Biochemist: Which surface does the binder cover? The target is small ribosomal subunit protein bS6 from Bacillota, and we start from a 66-residue minibinder.

Target sequence: MRNYEALYIVRPELSEEEQQAVAKKFADIVAQNGGEVTKLDIWGKRRLAYEVKKLREGIYILMQFKAEARVAQEVERVMKITDEVIRQLVVRLEDDALLAGEEEEAPVEQGEPAAEEEQTVAAEE

Starting binder: GPPSSAESEEEREELFKLVANILLEMLGGPEEIEREMRERLGKVSDKDYEEAAKKFYVEMRRKAAQ

A model of the two together, with the target as the first chain:
């Protein structure tokens, strides 16, 4: 399990109830797949220093969580196709002071993935 | 459709804006954040840009937490 942070911007016209529903949607994905949400914080509407998707405002939501990489990738994937989400940033936090915990695993004996070279898929469609 | 050079530049700019918006809001962004982003990400190839931007974000979050 690794520590992740997702910070995403949702449409500014969402009500508080809609904001909470969107945040719950992604938190549930983490929890239902064996992860743990460690922080969920709705910052409210902010004026954007730079326009994003032609919007000058947006609502920031922060979610920190522990999960396997596959779960973090699924969260990011679902965010990209969720209409209410304008943009998202999902990053892995390693030995960051933000989480105080550190889990380090020595590389396994095979440096090359057991999966074939064609397993790498760039989904740019 | 397949990405083009112009589309890749737009994706870079959108990701730059996203990271900048977040860091400035989160850390009370001084001009230093924007200047370092332009210097460090301006040299990165389109292919490596997203990873570099994420790495920069994590680095800045880590510095602020210390």
């Amino acid at each position: 399990m690794r520590n992740y942070e997702a910070l995403y911007i949702v449409r500014p016209e969402l009500s508080e109830e809609e904001q909470q529903a969107v945040a719950k949607k992604f938190a549930d994905i983490v929890a239902q797949n064996g992860g743990e949400v460690t922080k969920l914080d709705i910052w409210g509407k902010r004026r954007l220093a730079y326009e994003v998707k032609k919007l000058r405002e947006g609502i920031y939501i922060l979610m920190q969580f522990k999960a396997e990489a596959r779960v973090a990738q699924e969260v990011e994937r679902v965010m990209k196709i969720t209409d209410e989400v304008i943009r998202q940033l999902v990053v892995r936090l390693e030995d960051d002071a933000l989480l105080a915990g550190e889990e380090e695993e020595a590389p396994v004996e095979q440096g090359e993935p057991a999966a074939e070279e064609e397993q790498t898929v760039a989904a740019e469609e | 459709g397949p990405p083009s050079s112009a589309e890749s530049e737009e994706e870079r700019e959108e990701l730059f804006k996203l990271v900048a918006n977040i860091l400035l809001e989160m850390l009370g962004g001084p001009e230093e954040i924007e200047r370092e982003m332009r210097e460090r990400l301006g040299k990165v190839s389109d292919k490596d840009y997203e990873e570099a931007a994420k790495k920069f974000y994590v680095e800045m979050r880590r510095k602020a937490a210390q």

Structural biologist: It covers a face of the target's β-sheet, including Leu7, Trp43, Leu89 and Val91, and the neighbouring loop around Tyr50. The binder's first and third helices make most of the contacts. These structures and outcomes are all computed, with no measured affinity behind them.

Biochemist: Take Arg38Lys, in the binder's second helix, where the arginine only grazes the target's Tyr50.

Structural biologist: The candidate is level with the start by the score, so the start remains our baseline. Lysine keeps the charge and makes no lasting contact, suggesting that little depends on this one.

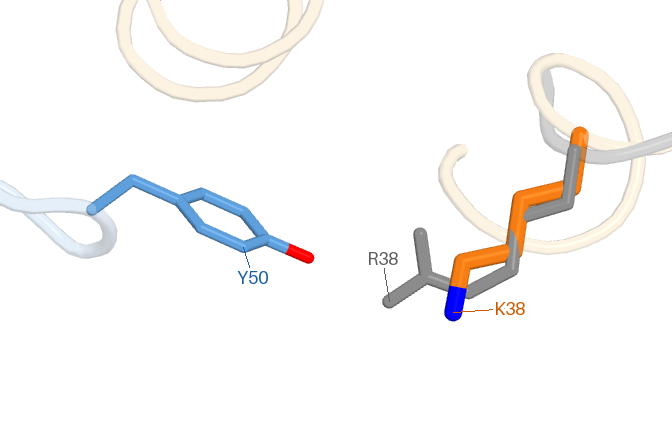
Arg38Lys near the target's Tyr50, with the old side chain gray, the new one orange and target residues blue. Dashes in these pictures mark polar contacts in a single prediction; only those that persist from model to model count as bonds in the text.

Biochemist: What about Pro3Val, Ala20Leu, Asn21His and Val58Ala together? Pro3 has no stable contact, Ala20 rests on the target's Tyr50 and Val58 on its Val91. Asn21 packs against the target's Leu48 and Tyr50 and hydrogen-bonds to the backbone of Ala49 and Tyr50.

Structural biologist: That candidate underperforms badly in silico, and no reliable docking emerges. Histidine may be unable to reproduce asparagine's hydrogen bonds, but any of the four mutations could contribute.

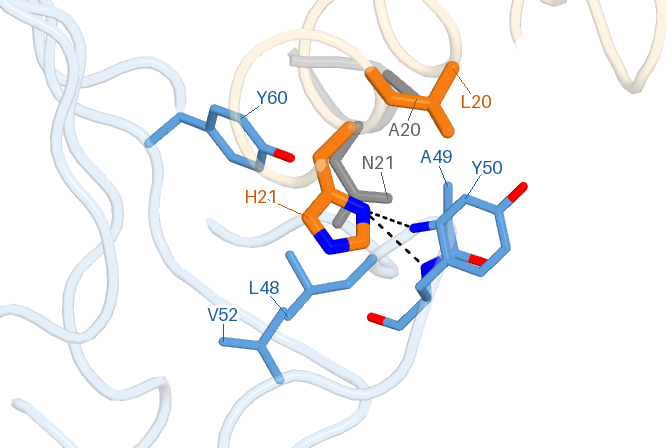
Asn21His and Ala20Leu beside the target's Leu48, Ala49 and Tyr50.

Biochemist: Consider Val19Gly, Asn21Gly, Glu50Asp and Arg61Tyr. Besides Asn21's hold on the loop, Val19 touches the target's Leu89, Glu50 sits near its like-charged Glu76, and Arg61 pairs with its Glu5 and touches Leu98.

Structural biologist: By the score it is far inferior, with no dependable placement. Two glycines could loosen the first helix, and the side chains for the loop hydrogen bonds and the salt bridge are gone. These effects cannot be separated.

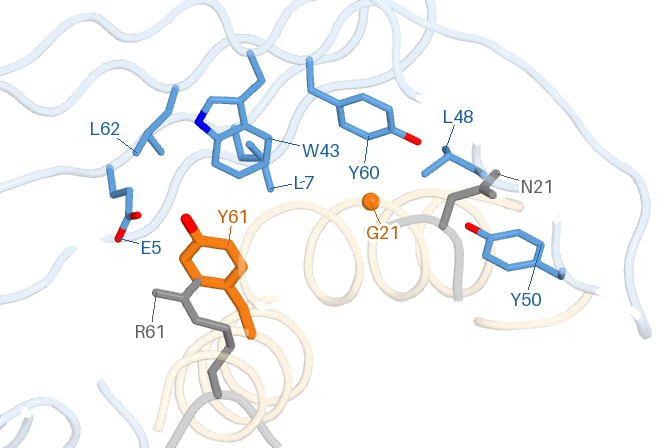
Asn21Gly and Arg61Tyr with the target's Glu5, Leu48, Tyr50 and Tyr60.

Biochemist: And Lys54Ala alone? This third-helix lysine lies on the target's Leu89 and Val91, hydrogen-bonds to the Val90 backbone and forms a salt bridge with Glu76.

Structural biologist: It underperforms in silico, and the binder's position becomes uncertain. A methyl group presumably replaces neither the long chain that covers the sheet nor its polar tip.

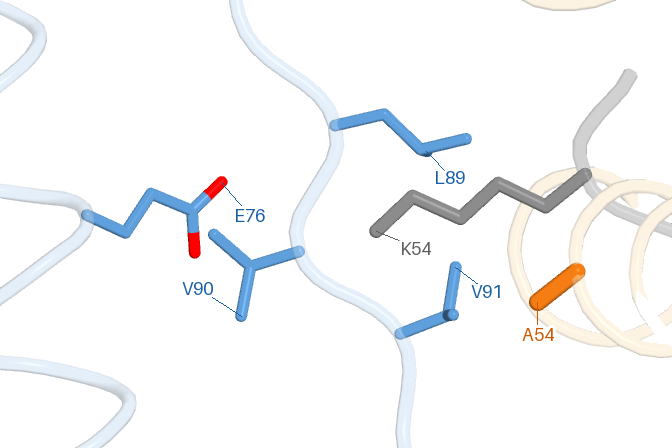
Lys54Ala beside the target's Glu76, Leu89, Val90 and Val91.

Biochemist: How do Lys17Glu, Glu25Ala, Leu27Tyr and Arg61Lys fare? Lys17 leans on the target's Tyr50. Glu25 touches its Trp43, Arg46 and Tyr60, pairing with the arginine. Leu27 has no settled partner, and Arg61 meets the target's Glu5 and Leu98.

Structural biologist: The combination is superior by the score and becomes the baseline. Glu17 still touches the target's Tyr50, Ala25 retains only Tyr60, Lys61 keeps the Glu5 salt bridge, and Tyr27 stays free. The binder's Glu14 gains packing on the target's Arg87, while Leu18 leaves the target's Ile9. The Arg46 salt bridge appears dispensable, though no single mutation can take the credit.

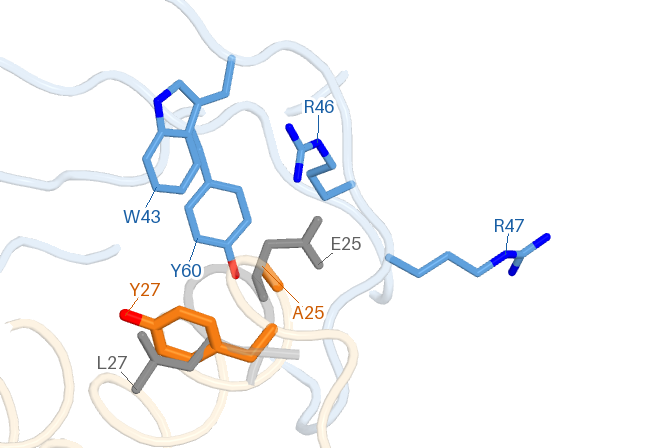
Glu25Ala and Leu27Tyr with the target's Trp43, Arg46 and Tyr60.

Biochemist: What does Phe16Tyr do? That first-helix ring lies against the target's Tyr50.

Structural biologist: It is inferior to the baseline by the score. Tyrosine touches the same residue, so the contacts leave the drop unexplained.

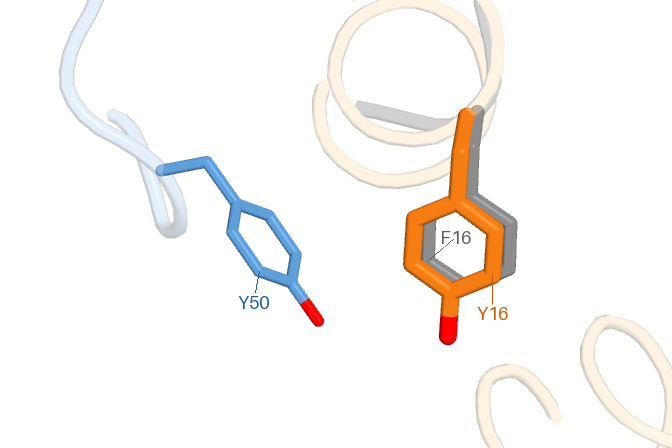
Phe16Tyr next to the target's Tyr50.

Biochemist: Then Ile22Arg, where the isoleucine sits on the target's Leu7 and Leu89?

Structural biologist: In silico it underperforms by a wide margin, and no trustworthy complex forms. The likely cost is burying a charge against two leucines that cannot compensate for its lost water.

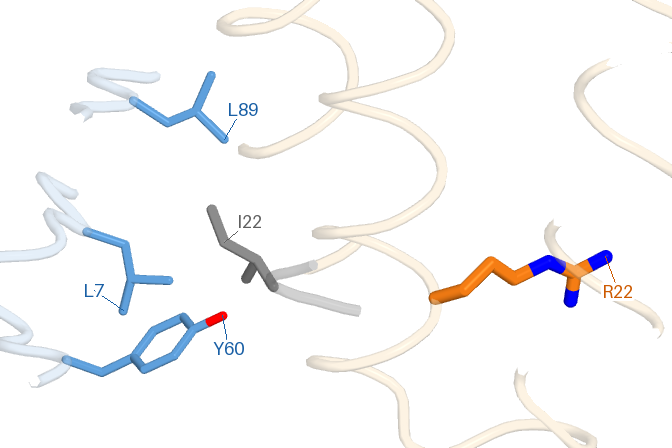
Ile22Arg laid onto the earlier pose, with the target's Leu7, Tyr60 and Leu89.

Biochemist: What of Pro30Arg? The proline, in the second helix, has no regular contact with the target.

Structural biologist: This candidate outperforms the baseline in silico and replaces it. Arginine has no regular contact either, so the interface offers no explanation; an effect on the binder's own helix is possible.

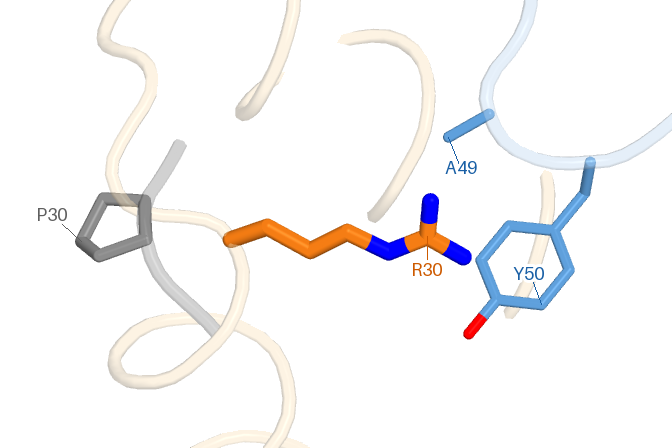
Pro30Arg near the target's Ala49 and Tyr50, with the old binder laid onto the new pose.

Biochemist: Take Phe16Val, Glu17Arg, Ala65Asp and Gln66Lys. Phe16 now just brushes the target's Tyr50, Glu17 packs against it, and the two C-terminal residues have no steady partner.

Structural biologist: Together they are greatly inferior by the score, leaving the docking unresolved. Disturbing two neighbours of the target's tyrosine may matter, but none of these mutations is isolated.

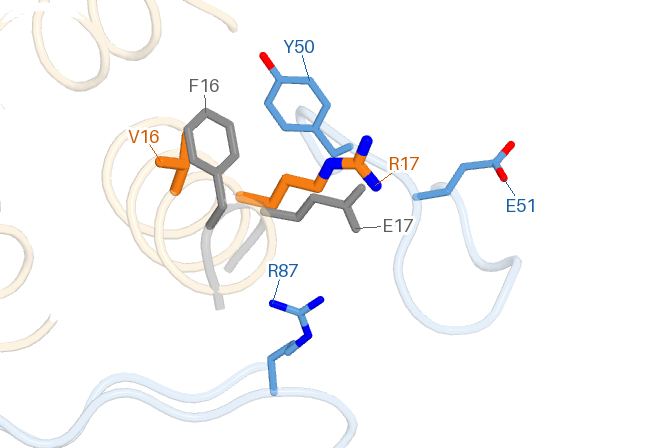
Glu17Arg and Phe16Val with the target's Tyr50, Glu51 and Arg87.

Biochemist: And Met26Arg, where the first-helix methionine rests on the target's Trp43?

Structural biologist: The score shows essentially no change, and the baseline stays. Arginine keeps the tryptophan contact and adds a salt bridge to the target's Glu5, while the binder's Lys61 picks up the target's Leu93. The cost of desolvating the charges may offset the new pairing.

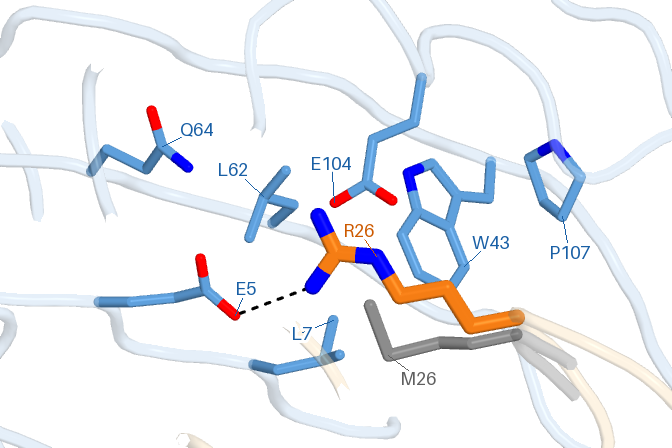
Met26Arg with the target's Glu5, Leu7 and Trp43.

Biochemist: How about Ala20Val by itself? The alanine touches the target's Tyr50.

Structural biologist: It underperforms in silico. Valine keeps that contact, and the binder's Val58 gains one with the target's Leu93, neither of which explains a decline. Valine's lower helix propensity might play a part.

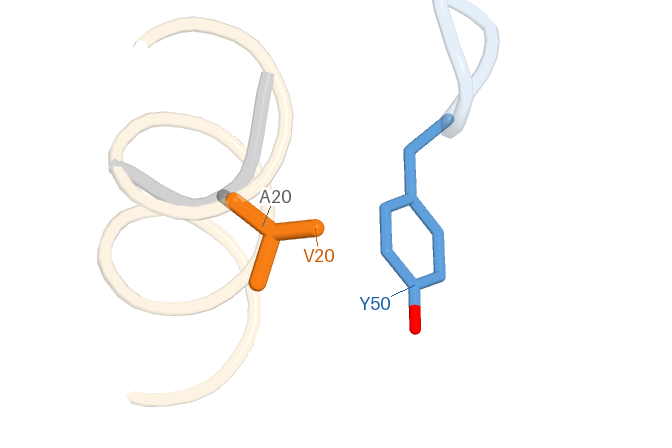
Ala20Val against the target's Tyr50.

Biochemist: What happens with Ala25Tyr? This alanine sits against the target's Tyr60.

Structural biologist: That proves far inferior by the score. Tyrosine packs on the target's Trp43 and Arg46, hydrogen-bonding to the latter, and the binder's Leu18 regains the target's Ile9. However, the backbone of the binder's Asn21 loses its hydrogen bond to the target's Tyr60. The ring may be too bulky for the helix to seat properly.

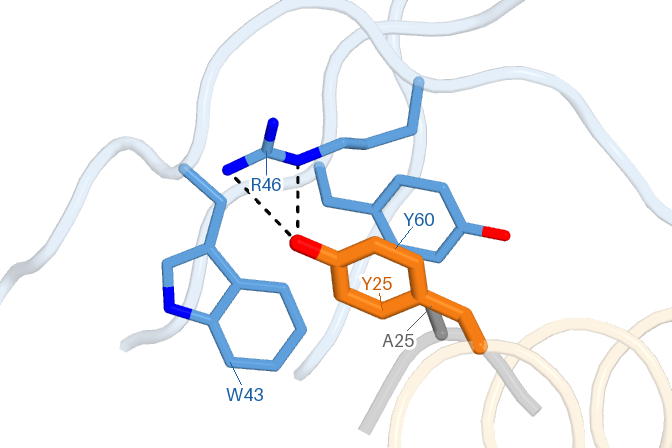
Ala25Tyr among the target's Trp43, Arg46 and Tyr60.

Biochemist: And Leu24Val, where the leucine hardly reaches the target's Ala49?

Structural biologist: Valine is superior by the score and is carried forward. It packs on the target's Ala49, as now does the binder's Arg30, which also hydrogen-bonds to that alanine's backbone. A salt bridge between the binder's Arg62 and the target's Asp95 disappears. The shorter side chain plausibly lets the loop nestle closer.

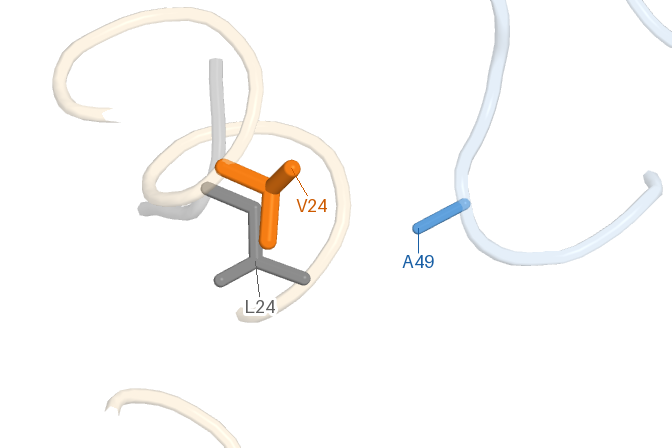
Leu24Val beside the target's Ala49.

Biochemist: Consider Lys54Ile. In this baseline the lysine covers the target's Leu89 and Val91 and bonds to the Val90 backbone.

Structural biologist: The candidate underperforms in silico. Isoleucine keeps only the target's Val91 and the binder shifts, bringing its Phe16 onto the target's Tyr50 and its Glu50 away from the target's Glu76. As with alanine, lysine's reach and hydrogen bond seem to be missed.

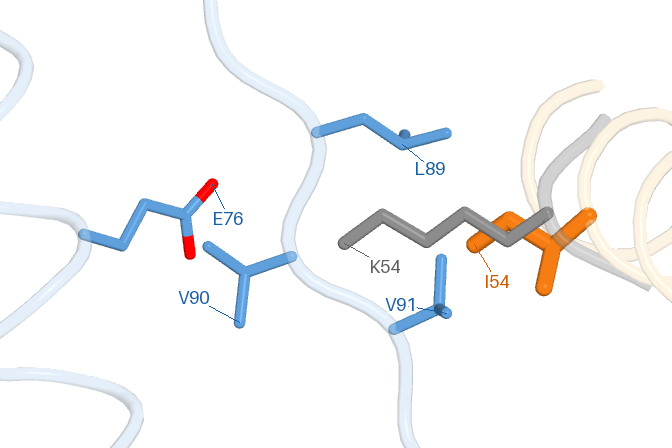
Lys54Ile with the target's Glu76, Leu89, Val90 and Val91.

Biochemist: What about Leu18Phe? This first-helix leucine lies on the target's Arg87 and Leu89.

Structural biologist: It is inferior by the score, and heavily so. The ring adds contacts with the target's Ile9 and Gln88, but the binder's Glu14 loses its salt bridge to the target's Arg87, and Ala25 leaves the target's Tyr60. Extra bulk probably props the helix away from the sheet.

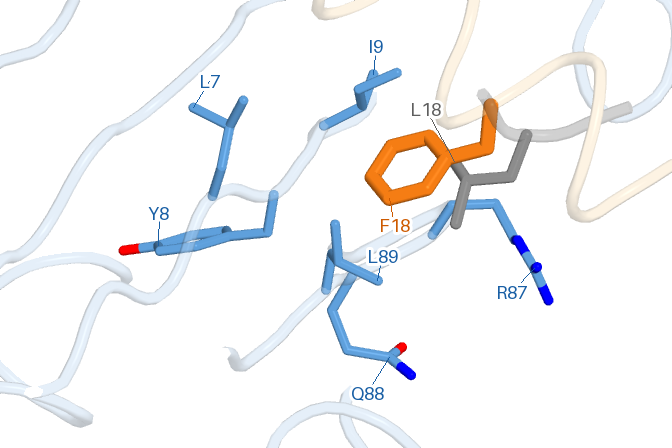
Leu18Phe with the target's Ile9, Arg87, Gln88 and Leu89.

Biochemist: And its neighbour, Val19Leu? The valine only skims the target's Leu89.

Structural biologist: The two are about even in silico, so valine stays. Leucine's contact is just as marginal, suggesting that either fits here.

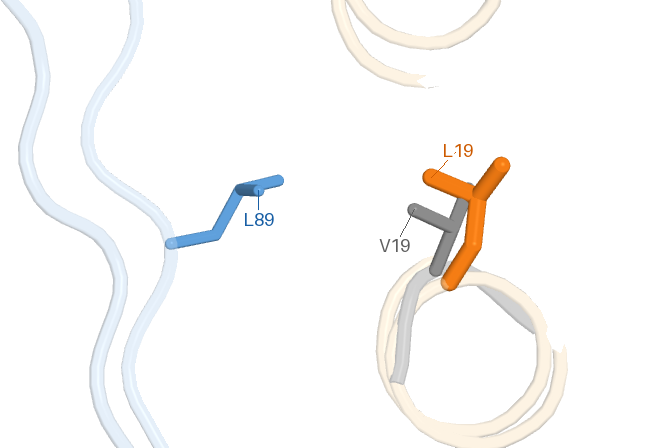
Val19Leu near the target's Leu89, with the old binder laid onto the new pose.

Biochemist: Take Ala20Val, Met26Arg, Gly42Ala and Lys55Ala together. Ala20 touches the target's Tyr50 and Met26 its Trp43, while the other two have no persistent contact.

Structural biologist: This set outperforms the baseline in silico and takes its place. Val20 and Arg26 keep those contacts, and Arg26 forms salt bridges with the target's Glu5 and Glu104. The binder's Phe16 settles on the target's Tyr50, though Glu14 loses its bridge to the target's Arg87. Neither Ala20Val nor Met26Arg helped alone on an earlier baseline. The new alanines make no steady target contact but might stabilize their helices; the cause of the gain remains open.

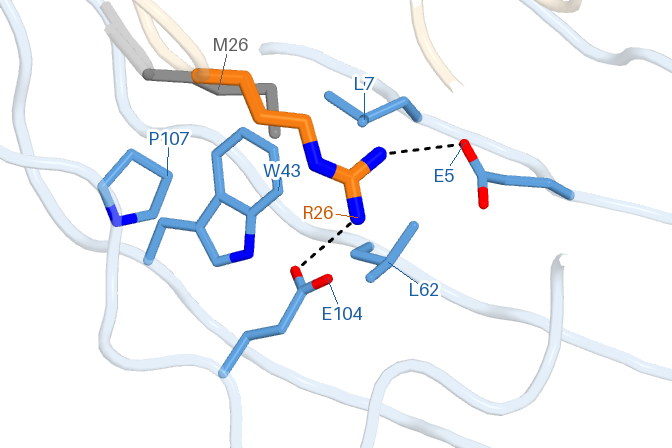
Met26Arg with the target's Glu5, Trp43 and Glu104.

Biochemist: What does Glu36Leu do, at a second-helix position clear of the target?

Structural biologist: By the score it is a tie, and the baseline holds. Leucine also stays clear. The binder's Glu14 recovers its salt bridge to the target's Arg87, with no evident benefit.

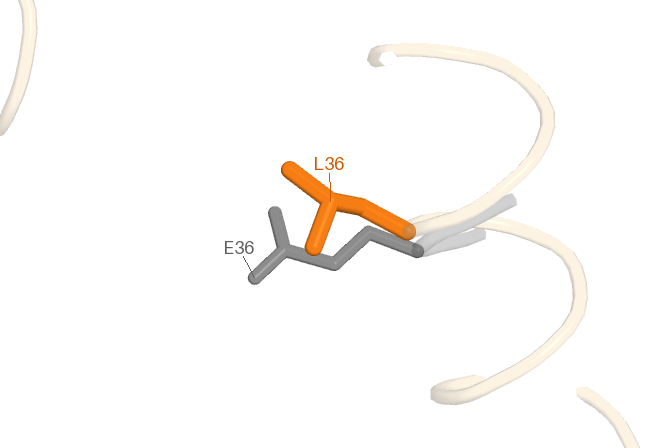
Glu36Leu, with no target residue close enough to be drawn.

Biochemist: And Leu18Arg, Asn21Ser, Lys54Arg and Arg62Gln? Leu18 lies on the target's Arg87 and Leu89, and Asn21 grips its loop and bonds to Tyr60. Lys54 spans the target's Leu89 to Val91, and Arg62 touches its Leu98.

Structural biologist: The candidate underperforms severely in silico. Arg18 touches the target's Leu89 and bonds to its Gln88 backbone, while Ser21 leaves the loop for the target's Arg87. Arg54 and Gln62 have no stable partners. The binder's Glu17 pairs with the target's Arg87, and Phe16 and Glu34 both lose the target's Tyr50. Several anchors go at once, so the blame cannot be assigned.

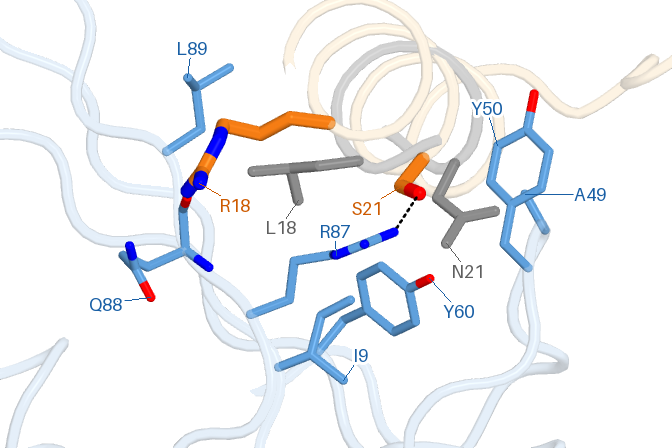
Asn21Ser and Leu18Arg with the target's Ala49, Tyr50, Arg87, Gln88 and Leu89.

Biochemist: Which design comes out best overall?

Structural biologist: The baseline carrying Lys17Glu, Ala20Val, Leu24Val, Glu25Ala, Met26Arg, Leu27Tyr, Pro30Arg, Gly42Ala, Lys55Ala and Arg61Lys. It is far superior to the start by the score, and its interface is predicted with confidence.

Its sequence: GPPSSAESEEEREELFELVVNILVARYGGREEIEREMRERLAKVSDKDYEEAAKAFYVEMKRKAAQ

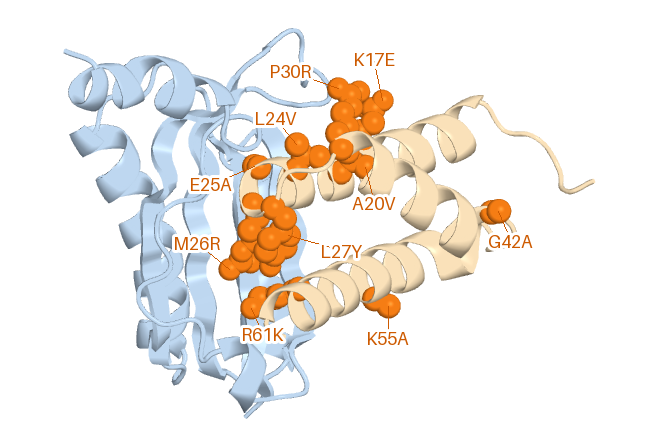
The whole final complex, with the target pale blue, the binder pale orange and side chains that differ from the start as orange spheres.

Biochemist: So what does this target want from a binder?

Structural biologist: The predictions favor medium-sized nonpolar side chains on the sheet, with the binder's Leu18 and Ile22 covering the target's Leu7 and Leu89, and Tyr57 and Val58 over the target's Val91. They favor lysine at binder position 54, long enough to lie across the sheet and bond to its backbone.

At the target's Ala49 and Tyr50, the best model uses the binder's Asn21, Arg30 and Glu34 for hydrogen bonds, with Phe16, Glu17 and Val20 against the tyrosine. Asparagine looks worth keeping, although it is only ever replaced alongside other mutations. Compact residues suit binder positions 24 and 25. The binder's Arg26 and Lys61 complement the target's Glu5, though an added salt bridge alone guarantees nothing.

The predictions argue against large rings at binder positions 18 and 25, arginine at 22, tyrosine at 16 and short nonpolar residues at 54. New contacts seem to be of little use when they cost the binder its close fit to the sheet and loop.